Biochemist: The target is an integrin, possibly a single domain of it: MLTKEHLLKHAISSDQVTIKGHLTEPRSYGVYALPLDADGTRRFRFGNHPVRQQELKHEFGSCKLYQLFLDRKQAETLAKWLNKEIQ

The starting binder is an antibody Fv: VH: QVQLVQSGAEVKKPGASVKVSCKGSGYTFTDYEIHWVRQAPGQRLEWIGEIYVDRGEPYYNQKFKGRVTLTVDISASTAYMELSSLRSEDTAVYYCARADSYNAPYEAFDVWGQGTLVTVSS VL: DVVMTQSPLSLPVTPGEPASISCRSSQSLVISYGITLLNWYLQKPGQSPQLLIYGASNRFSGVPDRFSGSGSGTDFTLKISRVEAEDVGVYYCMQVFQDPDTFGQGTKVEIK

A model of the two together, with the target as the first chain:
């Protein structure tokens, strides 16, 4: 049975951003997928990795790392774009 | 109906501080970020920083690090920018502007305050 | 920092004629899914800036269709198909791709 960490690792490896040598950087920024809400809608958030992921796990029970960035603006933009497109 | 209203013009001496307010109305204040931008006479627009209103989390242009503080008072629907250790080159019009926090990805500033002239002279 | 370079810096136009403003970035402004992080503003004399175009090519609500934006990567263009008197002012491109946000120098459009 696959774990949430395994599913998150697969999401990281999927395609569009190479995170070479930066996963341990304090300035890394993540885009996170929240659990489906009551309407069945996937919501996205962003923030300083990994601190923001820990906060979101506490608040929502879990969250999946979707993508990492070195730049805050790029993470923020993608999260907002994903929220708009899923609507 | 949606507007950002800024505090009035300020005249300051070098070394002083200034605090500019930006009051939002006609919308849910916590749904938007507040950005601060300045324009010195005859010069381009310059981004100072932003604050994520829902969590009070500011980010600053490194050029202003240590001199600028961004805060919010959610209950008053008001954002503040404080700039310290003022110099003559800080003479500018200071604008606040909003951008959608969650669902509008391009950080488009769709509403701007009217601007606050800060003059720094001896 | 991403450097934004506009040309021309001054653009005198005859009413009814087209105008074209160039904006170039020191690096690509595109992220995942082809999202392009370049916005255009107009600052009319004595006013705050106002949003015209977001995401390189999307016209903001209420902006006349004589305004169009194009470009991807590092080269961007704002076009006005038929300049009107109310279009005078300074046009700025702005990148929101990388911290800190940066603006071009501005292009002053005026009636000659």
């Amino acid at each position: 049975m696959l774990t949430k960490e395994h599913l998150l690792k697969h999401a990281i490896s999927s395609d569009q951003v190479t995170i070479k040598g930066h996963l341990t950087e304090p300035r890394s920024y993540g885009v996170y997928a929240l659990p489906l809400d009551a309407d069945g809608t996937r919501r996205f958030r962003f923030g300083n990795h990994p601190v923001r992921q820990q906060e979101l796990k506490h608040e929502f029970g879990s969250c999946k790392l979707y993508q990492l960035f070195l730049d805050r603006k790029q993470a923020e933009t993608l999260a907002k774009w994903l929220n708009k497109e899923i609507q | 109906q949606v507007q950002l209203v800024q505090s009035g013009a300020e005249v300051k001496k070098p070394g002083a501080s200034v605090k500019v307010s930006c009051k939002g109305s006609g919308y849910t204040f916590t749904d938007y970020e507040i950005h601060w931008v300045r324009q010195a006479p005859g010069q381009r627009l310059e981004w100072i920083g932003e604050i994520y209103v829902d969590r009070g989390e500011p980010y600053y242009n490194q050029k202003f690090k240590g001199r600028v503080t961004l805060t919010v008072d959610i209950s008053a629907s008001t954002a503040y920018m404080e700039l310290s250790s003022l110099r003559s080159e800080d003479t500018a019009v200071y604008y606040c502007a909003r951008a959608d926090s969650y669902n509008a990805p391009y950080e488009a500033f769709d509403v701007w305050g009217q601007g606050t002239l800060v003059t720094v002279s001896s | 920092d991403v450097v934004m370079t506009q040309s021309p810096l001054s653009l005198p136009v005859t009413p009814g004629e087209p105008a074209s403003i160039s904006c170039r970035s020191s690096q690509s402004l595109v992220i995942s899914y082809g999202i392009t992080l370049l916005n255009w503003y107009l600052q009319k004399p004595g006013q705050s800036p106002q949003l015209l175009i977001y995401g390189a090519s999307n016209r903001f609500s209420g902006v006349p269709d004589r305004f169009s934006g194009s470009g991807s990567g590092t080269d961007f263009t704002l076009k006005i198909s038929r300049v009107e008197a109310e279009d005078v002012g300074v046009y700025y491109c702005m990148q929101v791709f990388q911290d800190p946000d940066t603006f071009g120098q501005g292009t002053k459009v005026e009636i000659k």

Where do they meet?

Structural biologist: Mainly along a target helix running from Arg72 to Lys84. It offers positive charges at Arg72, Lys73 and Lys80, an acidic Glu76, and a packing surface around Thr77, Leu78 and Trp81. Every structure and outcome here is computed, and none is measured. Binder residues carry VH or VL and are numbered sequentially along each chain; unprefixed residues are the target's. Each candidate is compared with the baseline, the best design so far.

Biochemist: Will VH Y59L with VH D100S let the binder engage the target more strongly?

Structural biologist: No, far less strongly, by prediction. In the baseline, VH Tyr59 in CDR-H2 rests against Arg72, and VH Asp100 in CDR-H3 has a backbone hydrogen bond with Lys80. Leucine may miss the flat contact a ring offers arginine, but the candidate cannot be placed reliably, and either mutation could be responsible.

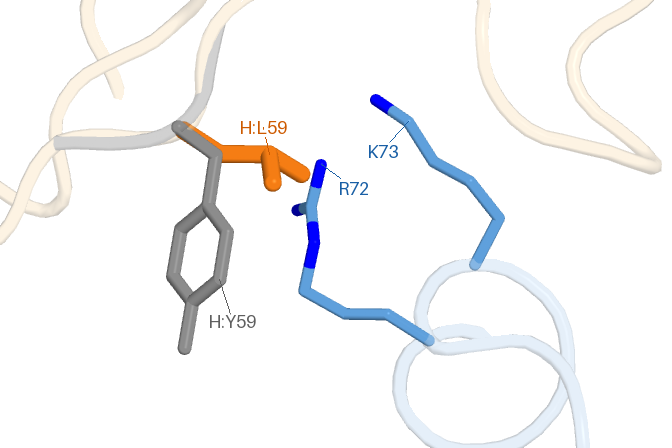
VH Y59L overlaid on the baseline pose near Arg72 and Lys73, with the old side chain gray, the new one orange and target residues blue. Each close-up shows one of several predicted models, with close polar atoms joined by dashes; the text goes by what most predictions agree on, which may be fewer bonds.

Biochemist: Does VH Y102I with VL L37Y disrupt association with the target?

Structural biologist: Yes, predicted association is severely disrupted. VH Tyr102 in CDR-H3 lies against Arg45 and has a backbone hydrogen bond with Asn83, while VL Leu37 in CDR-L1 touches Thr77. No dependable pose emerges. Losing one ring could cost packing, or adding the other could crowd the helix.

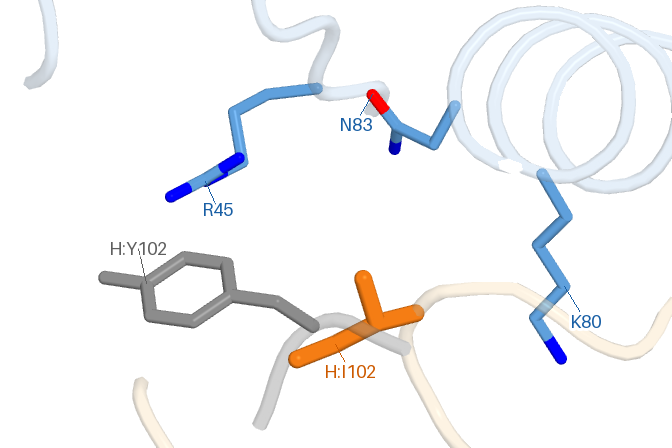
VH Y102I with Arg45, Lys80 and Asn83.

Biochemist: True or false: relative to the baseline, VH P105V with VL Y33L would favor binding.

Structural biologist: False; it is predicted to disfavor binding heavily. VH Pro105 in CDR-H3 nestles among Thr77, Lys80 and Trp81. VL Tyr33 in CDR-L1 covers Leu78 and Trp81 and hydrogen-bonds to Tyr66. The new arrangement is uncertain, but hydrophobic character alone seems insufficient to replace both.

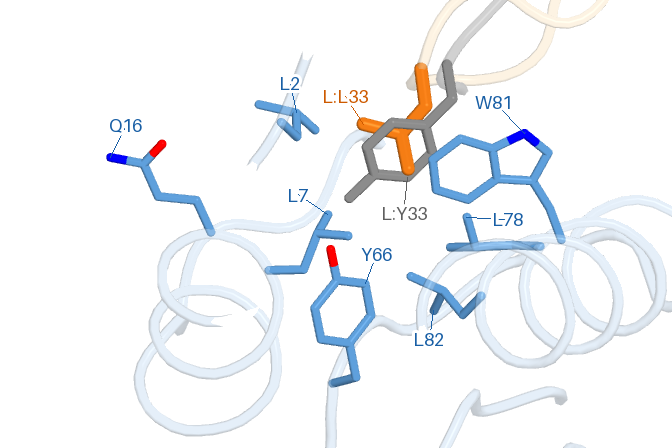
VL Y33L with target residues including Tyr66, Leu78 and Trp81.

Biochemist: Will VH E33D with VL D99Y strengthen engagement?

Structural biologist: No, modelled engagement is weaker. VH Glu33 in CDR-H1 forms a salt bridge with Lys80, though it sits near Glu76. VL Asp99 in CDR-L3 bridges to Arg72 and has a backbone hydrogen bond with Asp71. Shortening one acid and removing the other could cost both bridges, though there is no trustworthy pose to check.

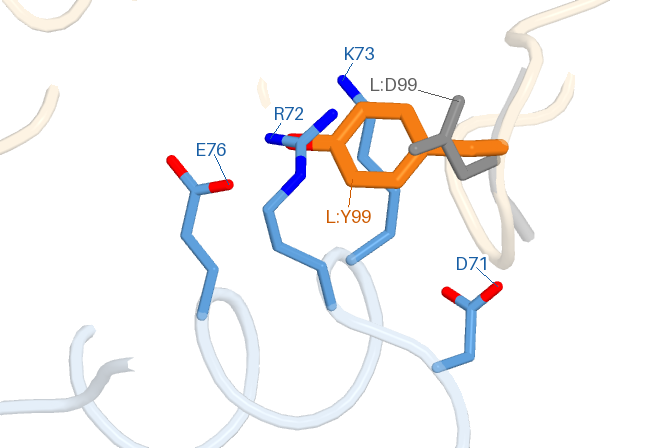
VL D99Y overlaid on the baseline pose near Asp71 and Arg72.

Biochemist: Does VL D99Y alone disrupt association?

Structural biologist: Yes, predicted association is disrupted, so this mutation does harm without VH E33D. Its contacts are unresolved, but tyrosine lacks the charge that pairs with Arg72, a likely reason for the loss.

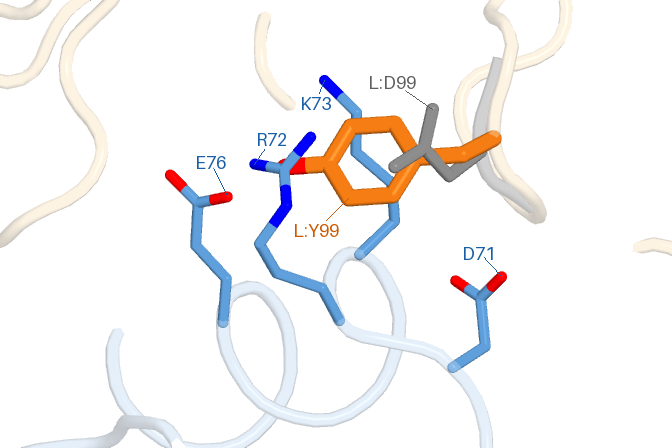
VL D99Y on the baseline pose, with Asp71, Arg72, Lys73 and Glu76.

Biochemist: True or false: VL D99F would favor binding.

Structural biologist: False; computed binding is much worse, with no settled pose. Phenylalanine offers Arg72 neither a charge nor a hydroxyl, which supports the idea that this position suits an acid better than a ring.

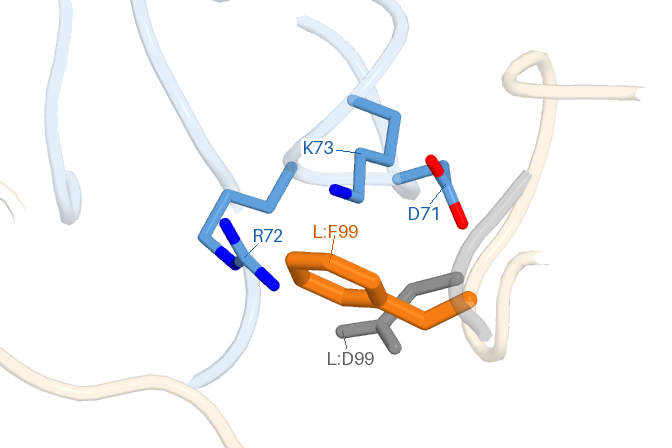
VL D99F on the baseline pose, with Asp71, Arg72 and Lys73.

Biochemist: Will VH A104T make the binder hold more strongly?

Structural biologist: No, it is expected to hold far less strongly. VH Ala104 in CDR-H3 only grazes Lys80, and the candidate's placement is unclear, so contacts don't explain this. A branched side chain might disturb the loop's shape.

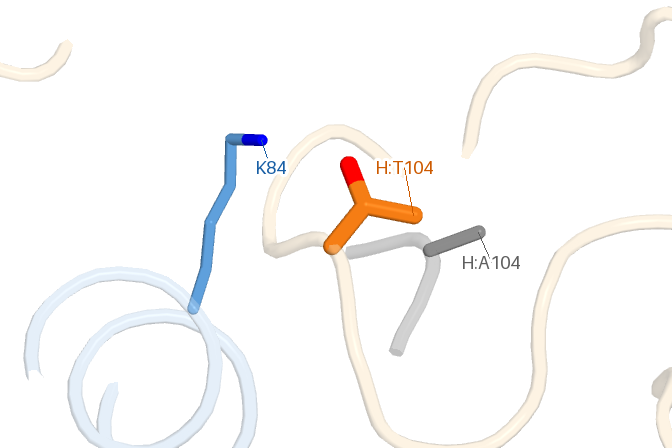
VH A104T with Lys84.

Biochemist: Does VH P105F disrupt association?

Structural biologist: Yes, in the prediction it does. Proline fits compactly against Thr77, Lys80 and Trp81 while restraining the backbone. Phenylalanine adds bulk and releases that restraint; either could matter, but no reliable structure distinguishes them.

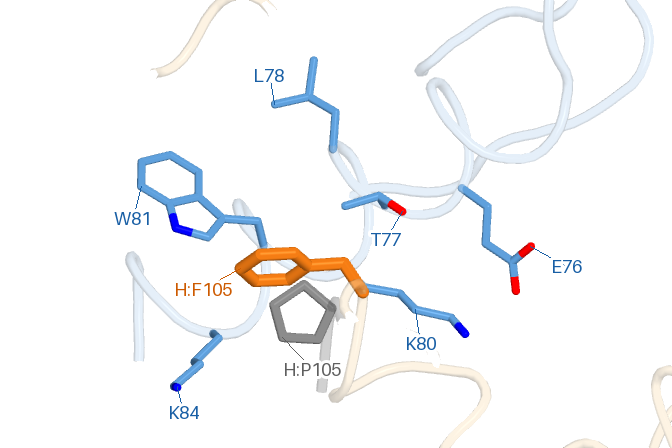
VH P105F on the baseline pose near Thr77, Lys80 and Trp81.

Biochemist: True or false: VL D101E would favor binding.

Structural biologist: True, as predicted, and this becomes the baseline. VL Asp101 in CDR-L3 already has a salt bridge with Lys73. Glutamate keeps it and also lies against the lysine, plausibly thanks to its extra methylene. Elsewhere, VH Arg55 gains contact with Arg52 and VH Tyr59 hydrogen-bonds to Asn48, while some packing on Lys73 and Leu78 is lost.

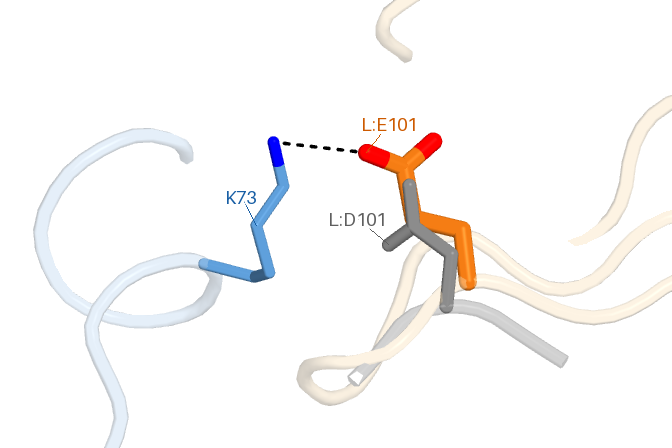
VL D101E with Lys73.

Biochemist: Will VH E107H with VL I31F strengthen engagement?

Structural biologist: Yes, modelled engagement is stronger, and both mutations carry forward. VH Glu107 in CDR-H3 bridges to Lys73 but sits near the like-charged Glu76. Histidine gives up that bridge, fits against Lys73, Glu76, Thr77 and Lys80, and hydrogen-bonds to the last two. In CDR-L1, VL Ile31 touches Thr77, whereas phenylalanine also reaches Gln74 and Leu78. VL Glu101 gains a bridge to Arg72 too. Less repulsion and broader packing may both help, but neither mutation can take sole credit.

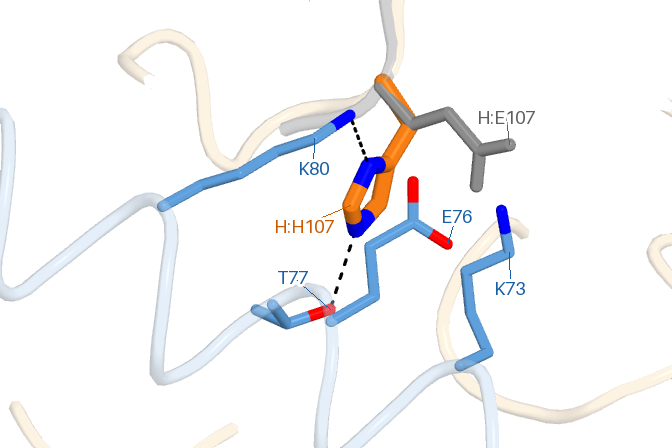
VH E107H with Lys73, Glu76, Thr77 and Lys80.

Biochemist: Does VH R55K with VH Y106D disrupt association?

Structural biologist: No, predicted association is essentially unaffected, and the baseline stays. VH Arg55 in CDR-H2 lies against the like-charged Arg52. Lysine instead pairs with Glu59, while VH Glu57 pairs with Arg52. VH Tyr106 in CDR-H3 only brushes Lys84, and aspartate makes no lasting contact. The new bridges bring no net gain, perhaps because water competes for those charges.

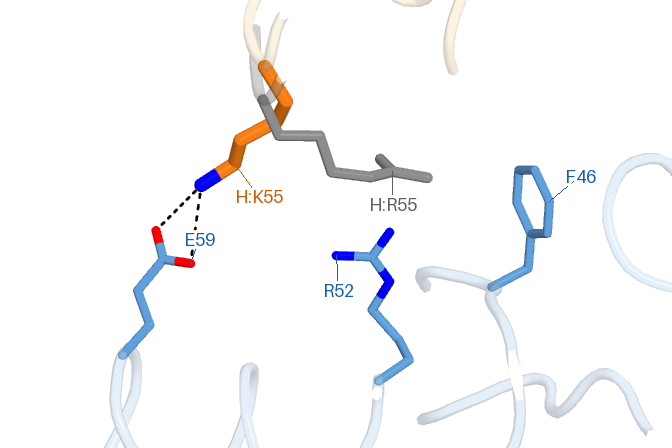
VH R55K with Phe46, Arg52 and Glu59.

Biochemist: True or false: VH R55G with VH A104R would favor binding.

Structural biologist: False; it is expected to disfavor binding sharply, and no clear pose forms. Glycine removes the side chain touching Arg52, while arginine brings bulk and positive charge near Lys80. The VH A104T result makes crowding plausible, though the glycine may contribute.

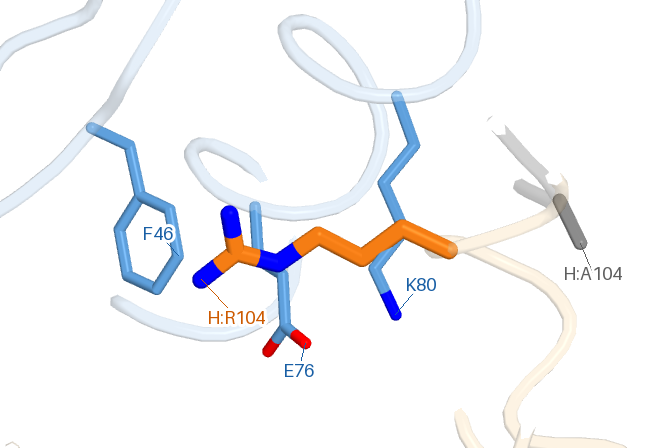
VH A104R on the baseline pose, with Phe46, Glu76 and Lys80.

Biochemist: Will VH R55Y with VH H107S let the binder engage more strongly?

Structural biologist: No, about as strongly by prediction, so neither is kept. Tyrosine preserves the contact with Arg52 without the like charge. Serine trades histidine's broad contacts for a hydrogen bond to Lys73, which loses its bridges to VH Glu50 and VL Glu101, while Arg72 gains packing. Gains and losses may cancel, or histidine may be dispensable.

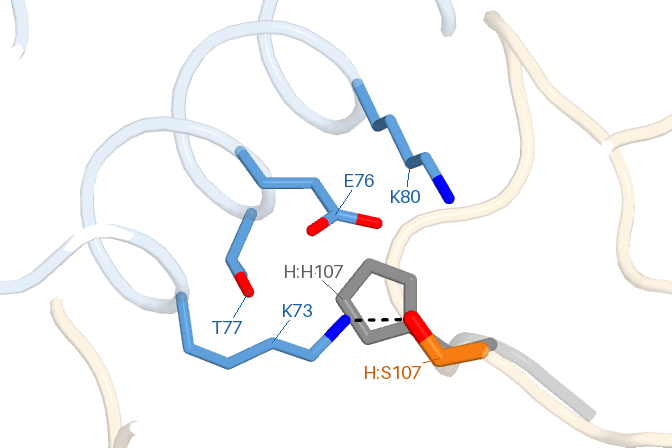
VH H107S with Lys73, Glu76, Thr77 and Lys80.

Biochemist: Does VL Y33E disrupt association?

Structural biologist: Yes, computed association is disrupted. The tyrosine covers Leu78 and Trp81, whereas glutamate merely skims Met1. VL Phe31 picks up Leu2 and His6, suggesting a shifted pose. A charged side chain probably suits that hydrophobic patch poorly.

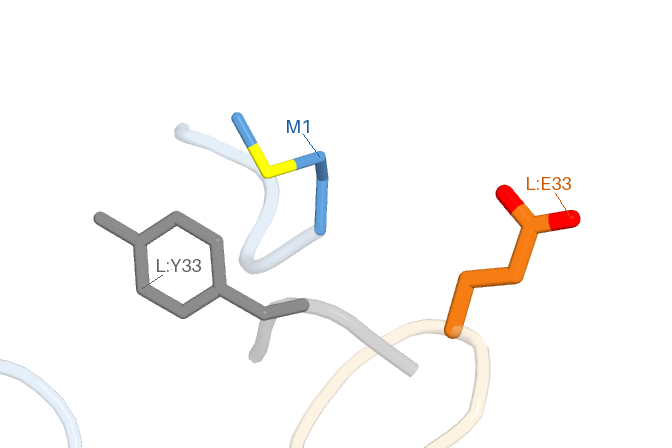
VL Y33E with Met1, the baseline binder overlaid on the candidate's pose.

Biochemist: True or false: VH Y52E would favor binding.

Structural biologist: True; predicted binding improves, and this becomes the baseline. VH Tyr52 in CDR-H2 rests against Phe46 and Glu76 and hydrogen-bonds to the latter, yet glutamate hardly reaches Phe46. The contacts don't explain the gain. Longer-range attraction to this largely basic site is one possibility.

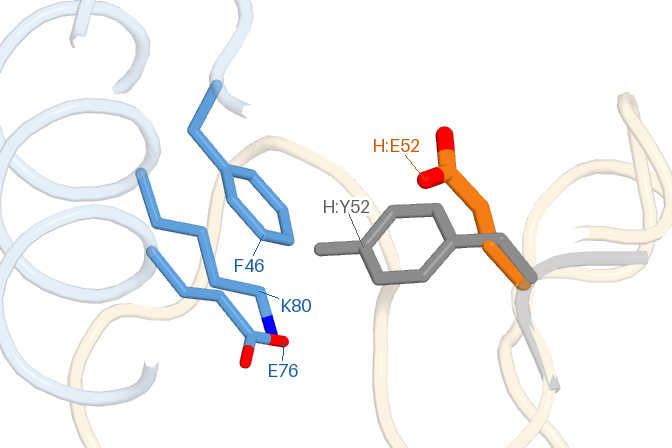
VH Y52E with Phe46, Glu76 and Lys80.

Biochemist: Will VL D99Y strengthen engagement on this baseline?

Structural biologist: No, modelled engagement is far weaker, with no credible placement. VL Asp99 still links to Asp71 and Arg72 in the baseline, and the additional bridge from VL Glu101 to Arg72 apparently cannot cover for it.

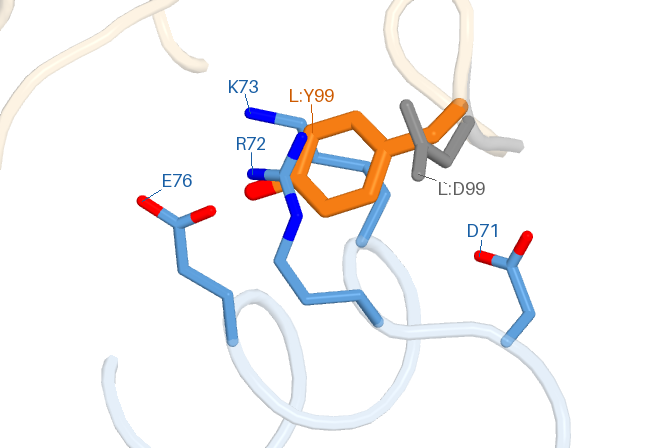
VL D99Y on the baseline pose near Asp71, Arg72 and Lys73.

Biochemist: Does VH H107K disrupt association?

Structural biologist: Yes, predicted association is severely disrupted. Histidine, usually neutral, fits between Lys73 and Lys80 and hydrogen-bonds to Thr77 and Lys80. The new pose is uncertain, but another lysine there would probably be repelled, a problem that glutamate and serine avoid.

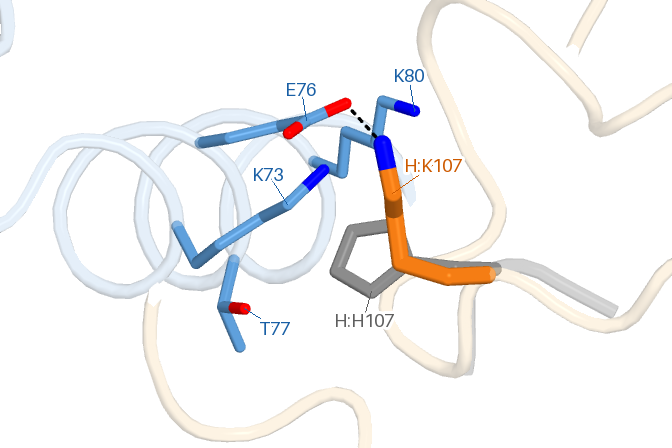
VH H107K with Lys73, Glu76, Thr77 and Lys80.

Biochemist: Which design comes out best overall?

Structural biologist: The one carrying VH Y52E, VH E107H, VL I31F and VL D101E: VH: QVQLVQSGAEVKKPGASVKVSCKGSGYTFTDYEIHWVRQAPGQRLEWIGEIEVDRGEPYYNQKFKGRVTLTVDISASTAYMELSSLRSEDTAVYYCARADSYNAPYHAFDVWGQGTLVTVSS VL: DVVMTQSPLSLPVTPGEPASISCRSSQSLVFSYGITLLNWYLQKPGQSPQLLIYGASNRFSGVPDRFSGSGSGTDFTLKISRVEAEDVGVYYCMQVFQDPETFGQGTKVEIK

Its predicted binding is far better than the starting design's, with moderate confidence in the modelled interface.

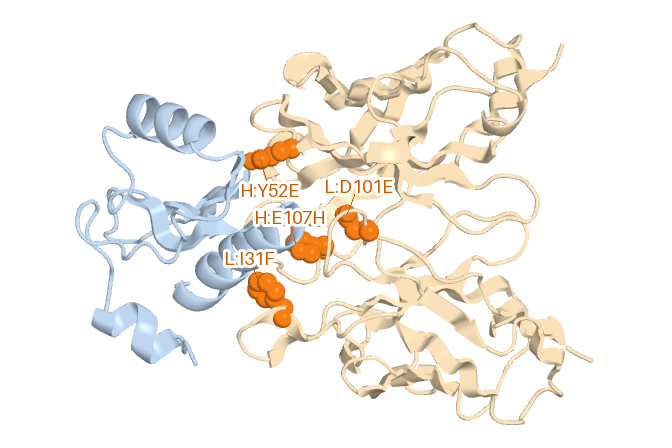
The whole final complex, with the target pale blue, the binder pale orange and side chains that differ from the start as orange spheres.

Biochemist: So what does this target want from a binder?

Structural biologist: The predictions favor acids facing the helix's positive charges: VL Asp99 at Arg72, VH Glu50 and VL Glu101 at Arg72 and Lys73, and VH Glu33 at Lys80. Beside those, they favor aromatic packing, with VL Tyr33 over Leu78 and Trp81 and possibly VL Phe31 across Gln74, Thr77 and Leu78. In CDR-H3 they favor a small VH Ala104, a compact VH Pro105 and probably a neutral side chain such as VH His107. VH Glu52 is preferred to tyrosine for unclear reasons, and VH position 55 appears to accept lysine or tyrosine. VH Tyr59, VH Asp100, VH Tyr102 and VL Leu37 seem worth keeping, though that evidence comes from paired mutations.

The predictions argue against aromatic rings at VL 99, an acid at VL 33, extra bulk at VH 104 or VH 105, and a lysine at VH 107.